Mutations in a helical minibinder against a cupin barrel protein

The target was a Cupin 2 conserved barrel domain protein from Halanaerobiales. Its sequence, which may represent one domain of the protein, was: MSTNKIEEIKKENVSDGEKIKGTVKQVLTTEDEGISNIRMRYFTVEPGGHTPWHKHDWEHENYFVRGKGILVTKEEEIEVQPGMSGYVEANKMHQFKNPYDESFEFICLIPVAEE

The site consisted of several loops and the neighboring strands, with a mixture of charged, aliphatic and aromatic side chains. The starting design was a helical minibinder of 94 residues, for which no reliable placement on the target was found: SAELDAAMDNPEFREMREVFERQAAKLSPANRARLYAKLDAMEEEAMAEGPFTPETYEDPLFMAYWNVKEQAEGDPEVSDESFQEFLREVYALR

This is the structural model for those sequences.
């Protein structure tokens, strides 16, 4: 069992300036906590930033923590804000973007594939 | 596939693939196998959606690497630094 302060967790700047802008990721579950079926990540997207427009063969669930953002799919764009949850099924193209003027922050839960 | 083989006759696509292969060679055999499996899947889907251009060929390469990076979090071989290096080399071709 562990608890961690987010300011003590390694920040991974995943931005390349084109496909990923203004995006920092923190993995909230560490190797020291043992094997888990679920990985919890915290994303911070600065104003004007976005996550990749992509898909993957696993689903993810989100909880929106701070600021507003937009969840983009091929079919729609949905504004999200603190207190909302989200679900993106496997193999669905999606992106989170922040066209607003404050930090957009959310939790992302993914399943961990067994080896 | 025959469609991918025809595309790889184009020097631009071949050069992009060669950059990808050089970066993939830095990974362990297990991570490299995951990467190529993801790439094959992404290329098949991209070809089904339309013809490859140099700009659209980057998407399968990017998505394959990103998928492996996201699944292998904590693995030093698939770090933020290695991913950024990969992206810089691919984009340098444009």
């Amino acid at each position: 069992m562990s608890t961690n302060k987010i300011e003590e967790i390694k920040k991974e700047n995943v931005s390349d300036g084109e496909k990923i802008k203004g995006t920092v990721k923190q993995v909230l579950t560490t190797e020291d906590e043992g094997i888990s079926n679920i990985r919890m990540r915290y994303f911070t997207v600065e104003p004007g930033g976005h996550t990749p427009w992509h898909k993957h063969d696993w689903e993810h669930e989100n909880y929106f923590v701070r600021g507003k953002g937009i969840l983009v799919t091929k079919e729609e764009e949905i504004e999200v804000q603190p207190g909302m949850s989200g679900y993106v099924e496997a193999n669905k193209m999606h992106q989170f973007k922040n066209p607003y003027d404050e930090s957009f922050e959310f939790i992302c839960l993914i399943p961990v594939a067994e080896e | 596939s025959a469609e991918l083989d025809a595309a790889m006759d184009n020097p631009e696509f071949r050069e992009m693939r060669e950059v990808f292969e050089r970066q993939a060679a830095k990974l362990s055999p297990a991570n490299r196998a995951r990467l190529y499996a993801k790439l094959d899947a992404m290329e098949e889907e991209a070809m089904a959606e339309g013809p490859f251009t140099p700009e659209t060929y980057e998407d399968p390469l990017f998505m394959a690497y990103w998928n492996v990076k996201e699944q292998a979090e904590g693995d030093p071989e698939v770090s933020d630094e290695s991913f950024q290096e990969f992206l810089r080399e691919v984009y340098a071709l444009r």

All structures and outcomes were computed rather than measured, with each effect judged by comparing predicted interfaces. Every round altered the running best, and mutated positions always refer to the binder.

The first round changed A to R at position 30, in helix 3. With the starting placement uncertain, the alanine had no assignable contacts. The mutant outperformed the start in silico and became the running best. R30 made no consistent contact with the target at this stage, so the contacts did not explain the gain.

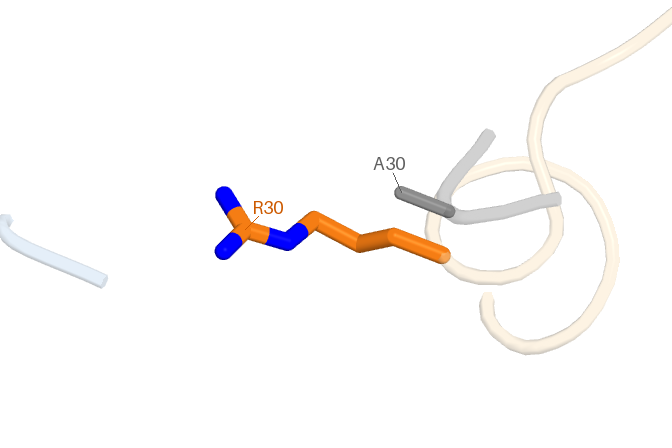
A to R at position 30, with no target residue near enough to draw; close-ups show the old side chain in gray, the new one in orange and target residues in blue. Each close-up shows one of several predicted models, with close polar atoms joined by dashes; the text goes by what most predictions agree on, which may be fewer bonds.

Round two changed K to G at position 69, in helix 4, where the lysine lay near another positive charge, the target's K25. The calculation disfavored the mutation, and K69 stayed. The glycine variant could no longer be placed reliably. Glycine tends to destabilize helices, which may have outweighed any relief of repulsion.

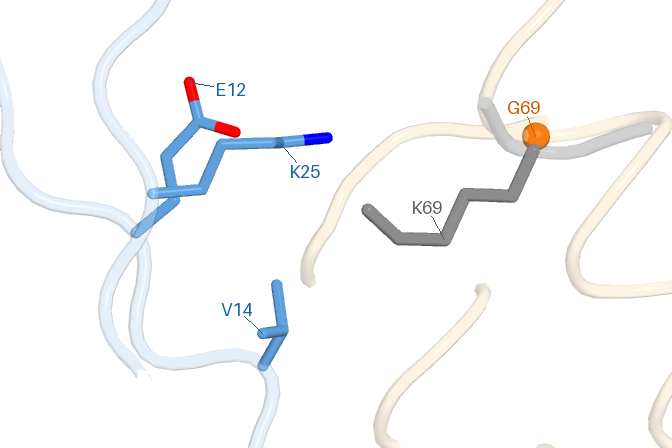
K to G at position 69, with target residues E12, V14 and K25.

Round three combined K to R at position 38 with M to F at position 42, both in helix 3. The lysine had formed a salt bridge with target D57, and the methionine had grazed target K55. Predicted affinity was higher, and both mutations were carried forward. R38 preserved the bridge, while F42 packed against K55. An aromatic ring can cover the hydrocarbon stem of a lysine, a plausible source of the gain, although this round alone could not separate the mutations.

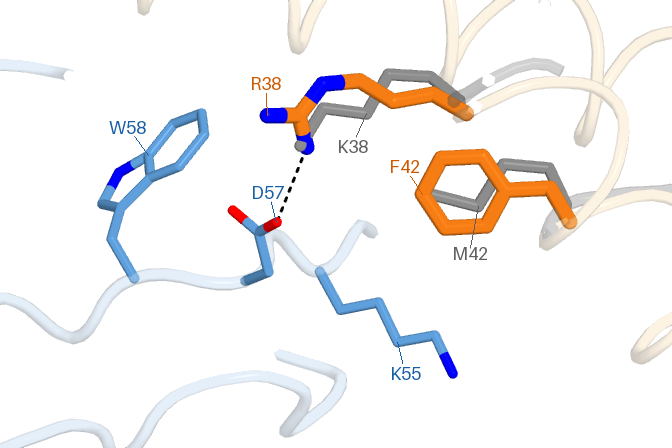
K to R at position 38 and M to F at position 42, with target residues K55, D57 and W58.

In round four the mutation was E to V at position 58, in helix 4. The glutamate had rested against target K19 and formed a salt bridge with it, but also lay near the acidic target E18. The change was predicted to boost binding and was kept. V58 only brushed K19, suggesting that removing the repulsion from E18 was worth more than the lost bridge.

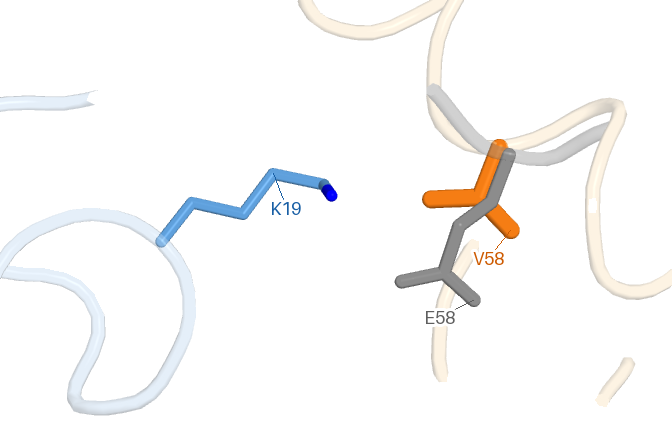
E to V at position 58, with target residue K19.

Round five changed E to D at position 45, a helix 3 residue salt-bridged to target K55. The calculation favored the aspartate, which joined the running best. The bridge persisted. The shorter side chain may have held its charge in place with less flexibility to lose, but the contacts themselves showed no difference.

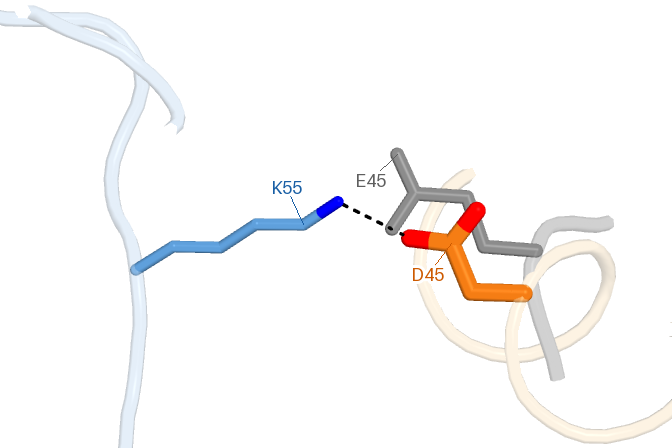
E to D at position 45, with target residue K55.

Round six changed F to Y at position 83, in helix 5, where the ring lightly touched target V14 and I20. This variant underperformed in silico and was set aside. Y83 kept those light contacts and also reached target D16, while binder Q71 lost a backbone hydrogen bond to target R39. The added hydroxyl may have been poorly accommodated beside an aliphatic patch.

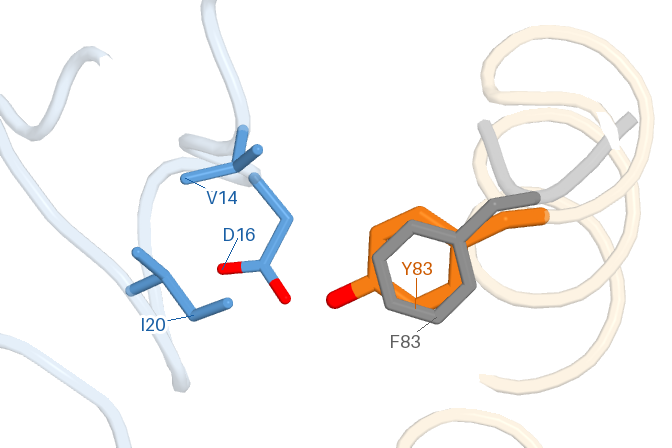
F to Y at position 83, with target residues V14, D16 and I20.

Round seven paired E to G at position 70 with Q to V at position 84. E70, in helix 4, had formed salt bridges with target K25 and R41, and Q84, in helix 5, had hydrogen-bonded to the backbone of target S15. Predicted affinity was far lower, and neither mutation was kept. G70 merely skimmed target R39, W58 and I110, and V84 lay against target V14 and D16. Elsewhere, binder D80 gained contacts with target V14 and K25, and binder E81 with target K10, while binder K69 lost a salt bridge it had by then made to target E12. Lost polar pairings and a glycine within a helix were likely costs, but the share of each mutation was unresolved.

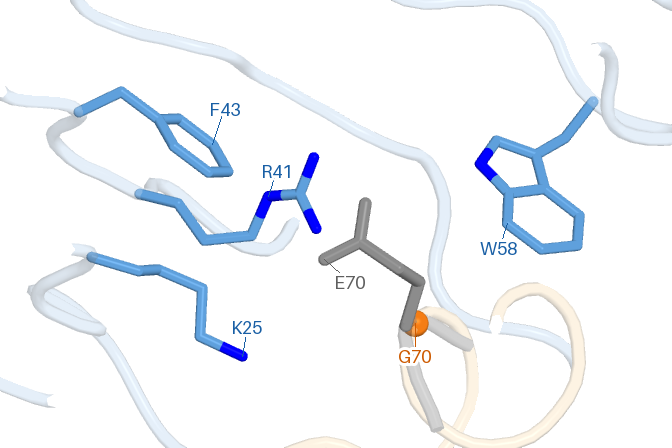
E to G at position 70, with target residues K25, R41, F43 and W58.

Round eight changed R to K at position 38, restoring the original residue where arginine had been paired with target D57. Predicted affinity was essentially unchanged, and the running best retained R38. Lysine made the same salt bridge, so either positive side chain seemed to serve. By inference, F42 had probably supplied the gain in round three.

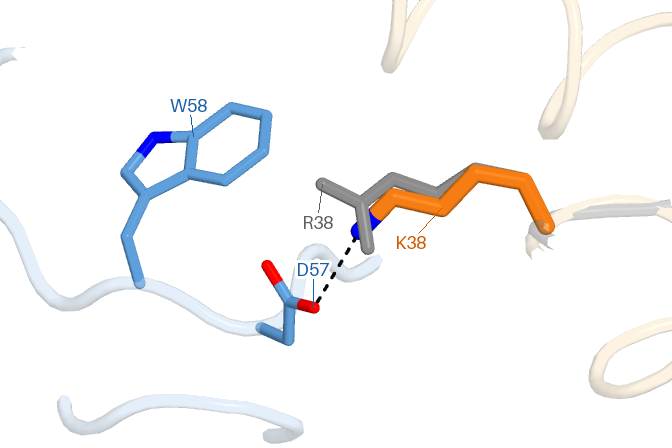
R to K at position 38, with target residues D57 and W58.

Round nine replaced the same partner of target D57, this time by R to N at position 38. The mutation was predicted to diminish binding and was dropped. N38 had no lasting contact with the target, and binder Q71 no longer packed against target A113. Asparagine, short and neutral, apparently could not stand in for a long positive side chain.

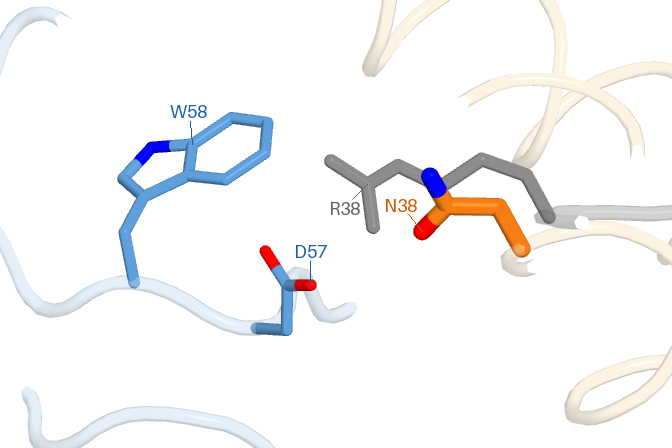
R to N at position 38, with target residues D57 and W58.

Round ten changed E to K at position 49, in helix 3, where the glutamate had made only glancing contact with target K74. The running best outperformed this variant in silico and remained in place. K49 found no stable partner. Charges act at a distance, so the reversal may have turned a loose attraction to K74 into repulsion.

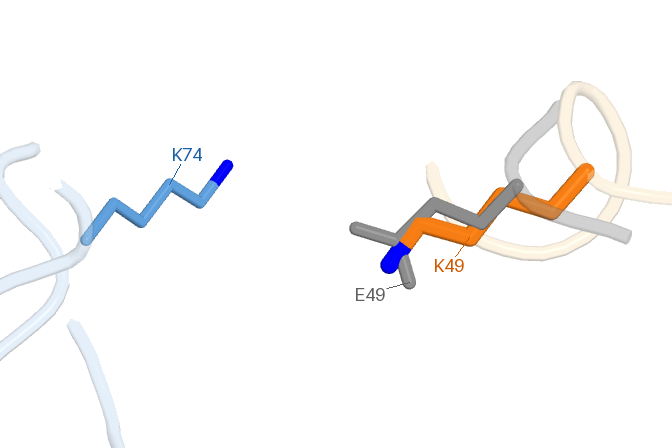
E to K at position 49, with target residue K74.

In round eleven, F to W at position 83 altered the ring that lightly touched target V14 and I20. The calculation disfavored it, and F83 stayed. W83 touched the same residues just as lightly. Binder E70 gained a backbone hydrogen bond to target R39, and binder E73 lost its packing against target R41. The larger ring seemed to shift other contacts without improving its own.

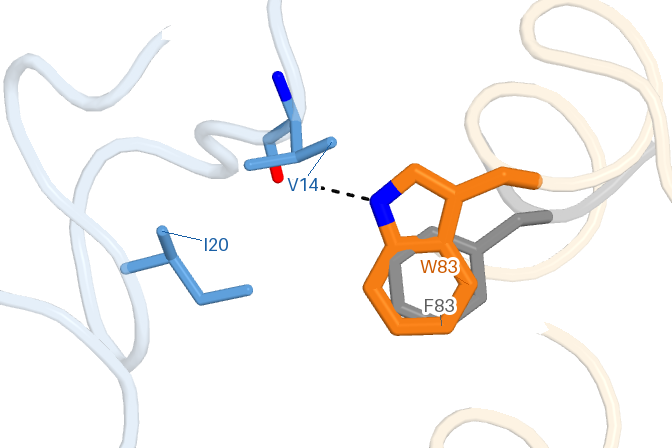
F to W at position 83, with target residues V14 and I20.

Round twelve changed R to F at position 38, again replacing the arginine bridged to target D57. The variant underperformed in silico by a wide margin and was discarded. F38 packed against target D57 and W58, and binder E49 gained a salt bridge with target K74. These additions evidently did not compensate, perhaps because a nonpolar ring shielded D57 from water while offering no countercharge.

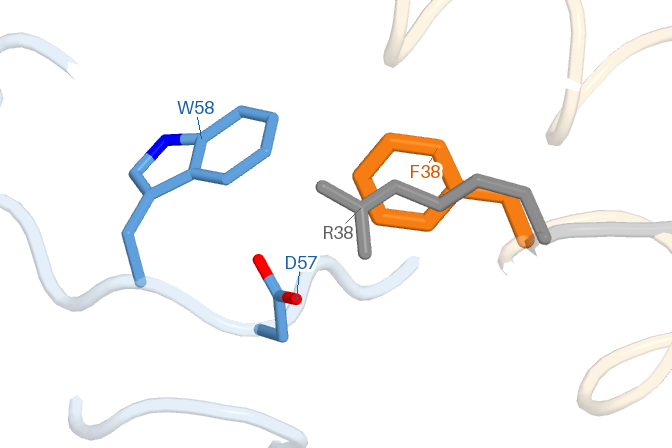
R to F at position 38, with target residues D57 and W58.

Round thirteen combined F to L at position 42 with E to D at position 70. The phenylalanine had lain against target K55, and the glutamate had bridged target K25 and R41. Predicted affinity was lower, so the pair was not adopted. Both new residues kept those interactions. Binder R38, E49 and M63 gained interactions with target N91, K74 and M93, respectively, while binder E73 lost its salt bridge to target R39. The smaller side chains may have fitted less well, but neither could be blamed individually.

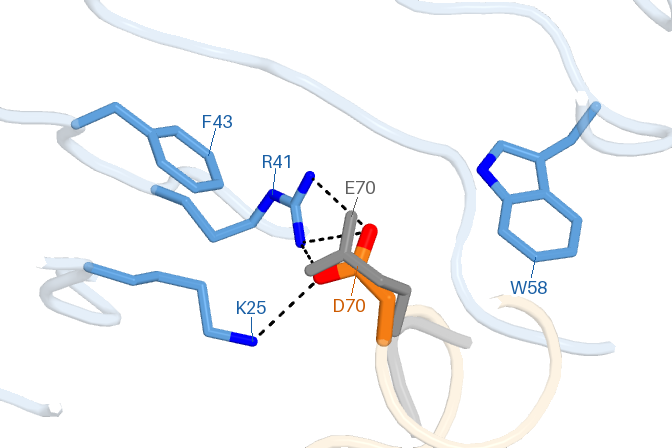
E to D at position 70, with target residues K25, R41, F43 and W58.

Round fourteen joined R to A at position 38 with Y to K at position 91. The arginine had paired with target D57, while the tyrosine, in helix 5, had hydrogen-bonded to target D16 and packed against D16 and E18. The calculation strongly disfavored the combination, and it was dropped. A38 made no steady contact, whereas K91 formed a salt bridge with D16 and a hydrogen bond to its backbone. Binder E70 gained a backbone hydrogen bond to target R39, and binder Q71 lost its packing with target A113. Losing the D57 bridge and the tyrosine's packing could each have contributed.

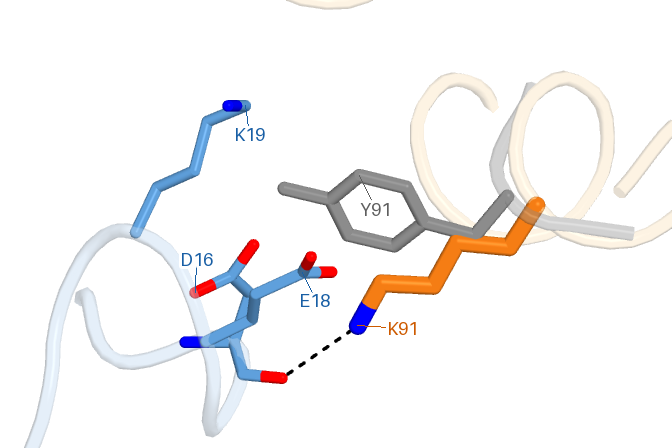
Y to K at position 91, with target residues D16, E18 and K19.

Round fifteen changed D to N at position 80, in helix 5, where the aspartate had pressed against the similarly charged target E12. The mutant outperformed the running best in silico and replaced it. N80 packed against target E12 and V14 and hydrogen-bonded to the backbone of target N13. Meanwhile binder E73 lost its salt bridges to target R39 and R41 and its packing with R41, and now lay near E12. The neutral amide probably relieved repulsion and added a hydrogen bond donor, enough to offset those losses.

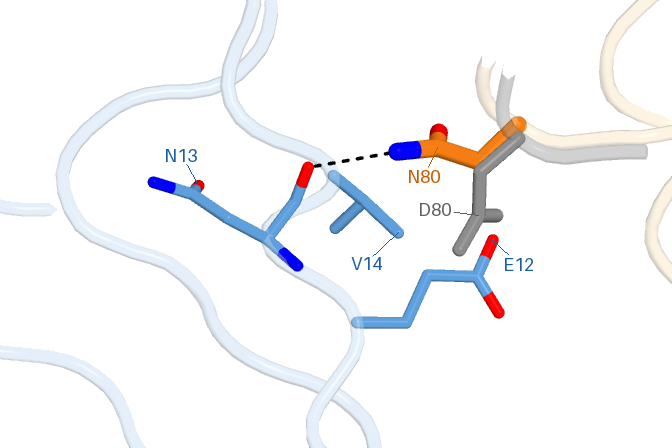
D to N at position 80, with target residues E12, N13 and V14.

Round sixteen made the single mutation Y to S at position 91, whose ring lay against target D16 and E18, with a hydrogen bond to D16. It was predicted to diminish binding, and Y91 was retained. Serine made no persistent contact, presumably because its hydroxyl lacked the reach and packing surface that the ring had provided.

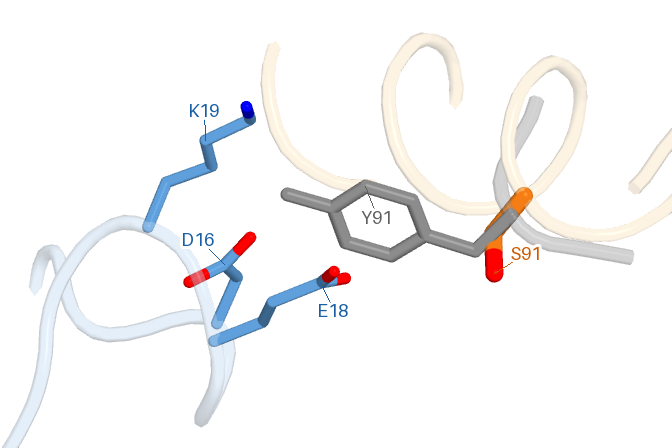
Y to S at position 91, with target residues D16, E18 and K19.

Round seventeen repeated F to W at position 83, now in the design carrying N80, where the phenylalanine packed against target I20. Predicted affinity was lower, and the running best stood. W83 instead lay against target V14 and hydrogen-bonded to its backbone, while binder Q84 switched its hydrogen bond from the backbone of V14 to that of target N13. The indole may have displaced a neighbor's bond while giving up the packing with I20.

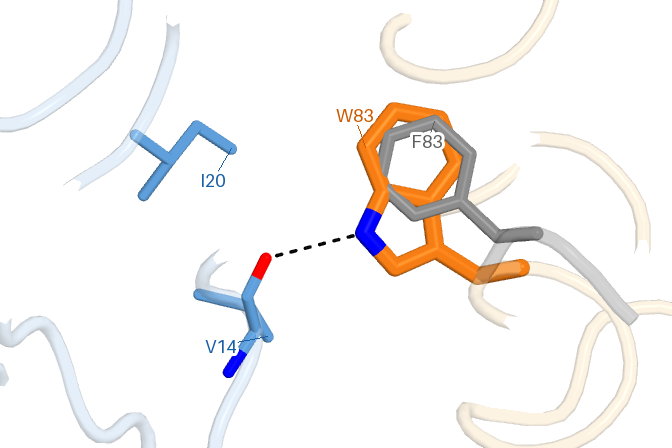
F to W at position 83, shown with target residues V14 and I20.

Round eighteen changed E to L at position 73, in a binder loop. The glutamate had lain near the like charge of target E12, bridged target K25 and packed against target V27 and R39. The leucine was disfavored by the calculation and was not kept. Only the packing with R39 survived, suggesting that the contacts with K25 and V27 mattered more than the repulsion from E12.

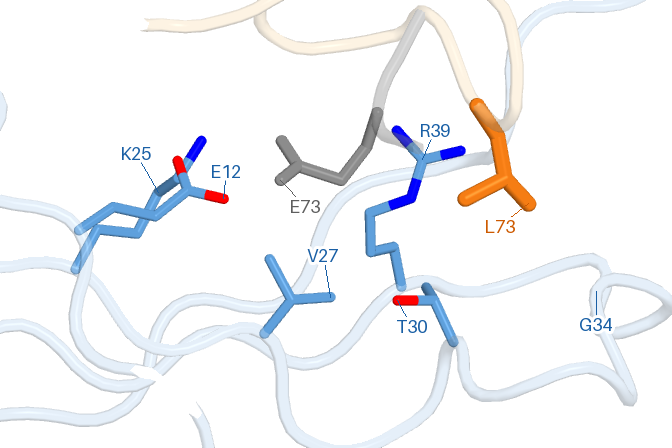
E to L at position 73, with target residues including E12, K25, V27 and R39.

The best design overall was the one from round fifteen, which differed from the start by R30, R38, F42, D45, V58 and N80. It far outperformed the start in silico, and its interface was predicted with confidence. Its sequence was: SAELDAAMDNPEFREMREVFERQAAKLSPRNRARLYARLDAFEEDAMAEGPFTPETYVDPLFMAYWNVKEQAEGDPEVSNESFQEFLREVYALR

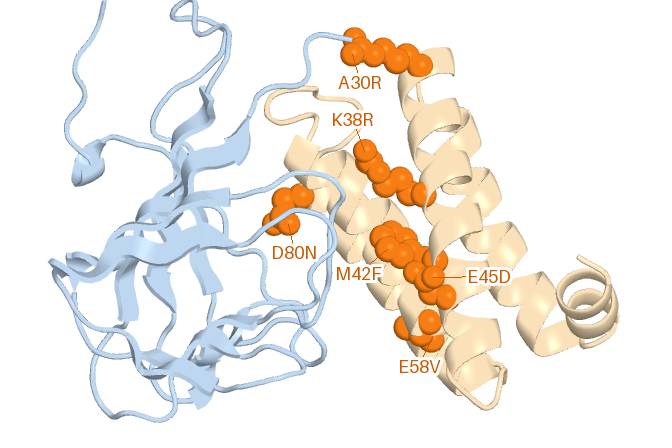
The final complex, with the target in pale blue, the binder in pale orange and side chains that differ from the start as orange spheres.

Taken together, the predictions favored a binder that matched the target's charges patch by patch. On helix 3, this meant arginine or lysine at position 38 for target D57, phenylalanine at 42 and aspartate at 45 for target K55, and glutamate rather than lysine at 49. Arginine was favored at 30, and in the final model it packed against target E115 and hydrogen-bonded to its backbone. Glutamates at 70 and 73 faced the basic patch of target K25, R39 and R41, although position 70 was only changed alongside other mutations. Binder F62, M63, W66, N67 and Q71 covered a surface including target I20, P52, H54 and W58, but their importance went untested.

Along the target loop from E12 to I20, the predictions favored neutral residues over acids at positions 58 and 80, phenylalanine at 83 and tyrosine at 91, with Q84 bonding to the loop's backbone. They disfavored uncharged residues at 38, larger or more polar rings at 83, leucine at 73, serine at 91 and the variants that put glycine into helix 4. Extra contacts alone did not ensure higher predicted affinity, particularly when they came at the expense of the charge pairings with target D57, K25 and R41.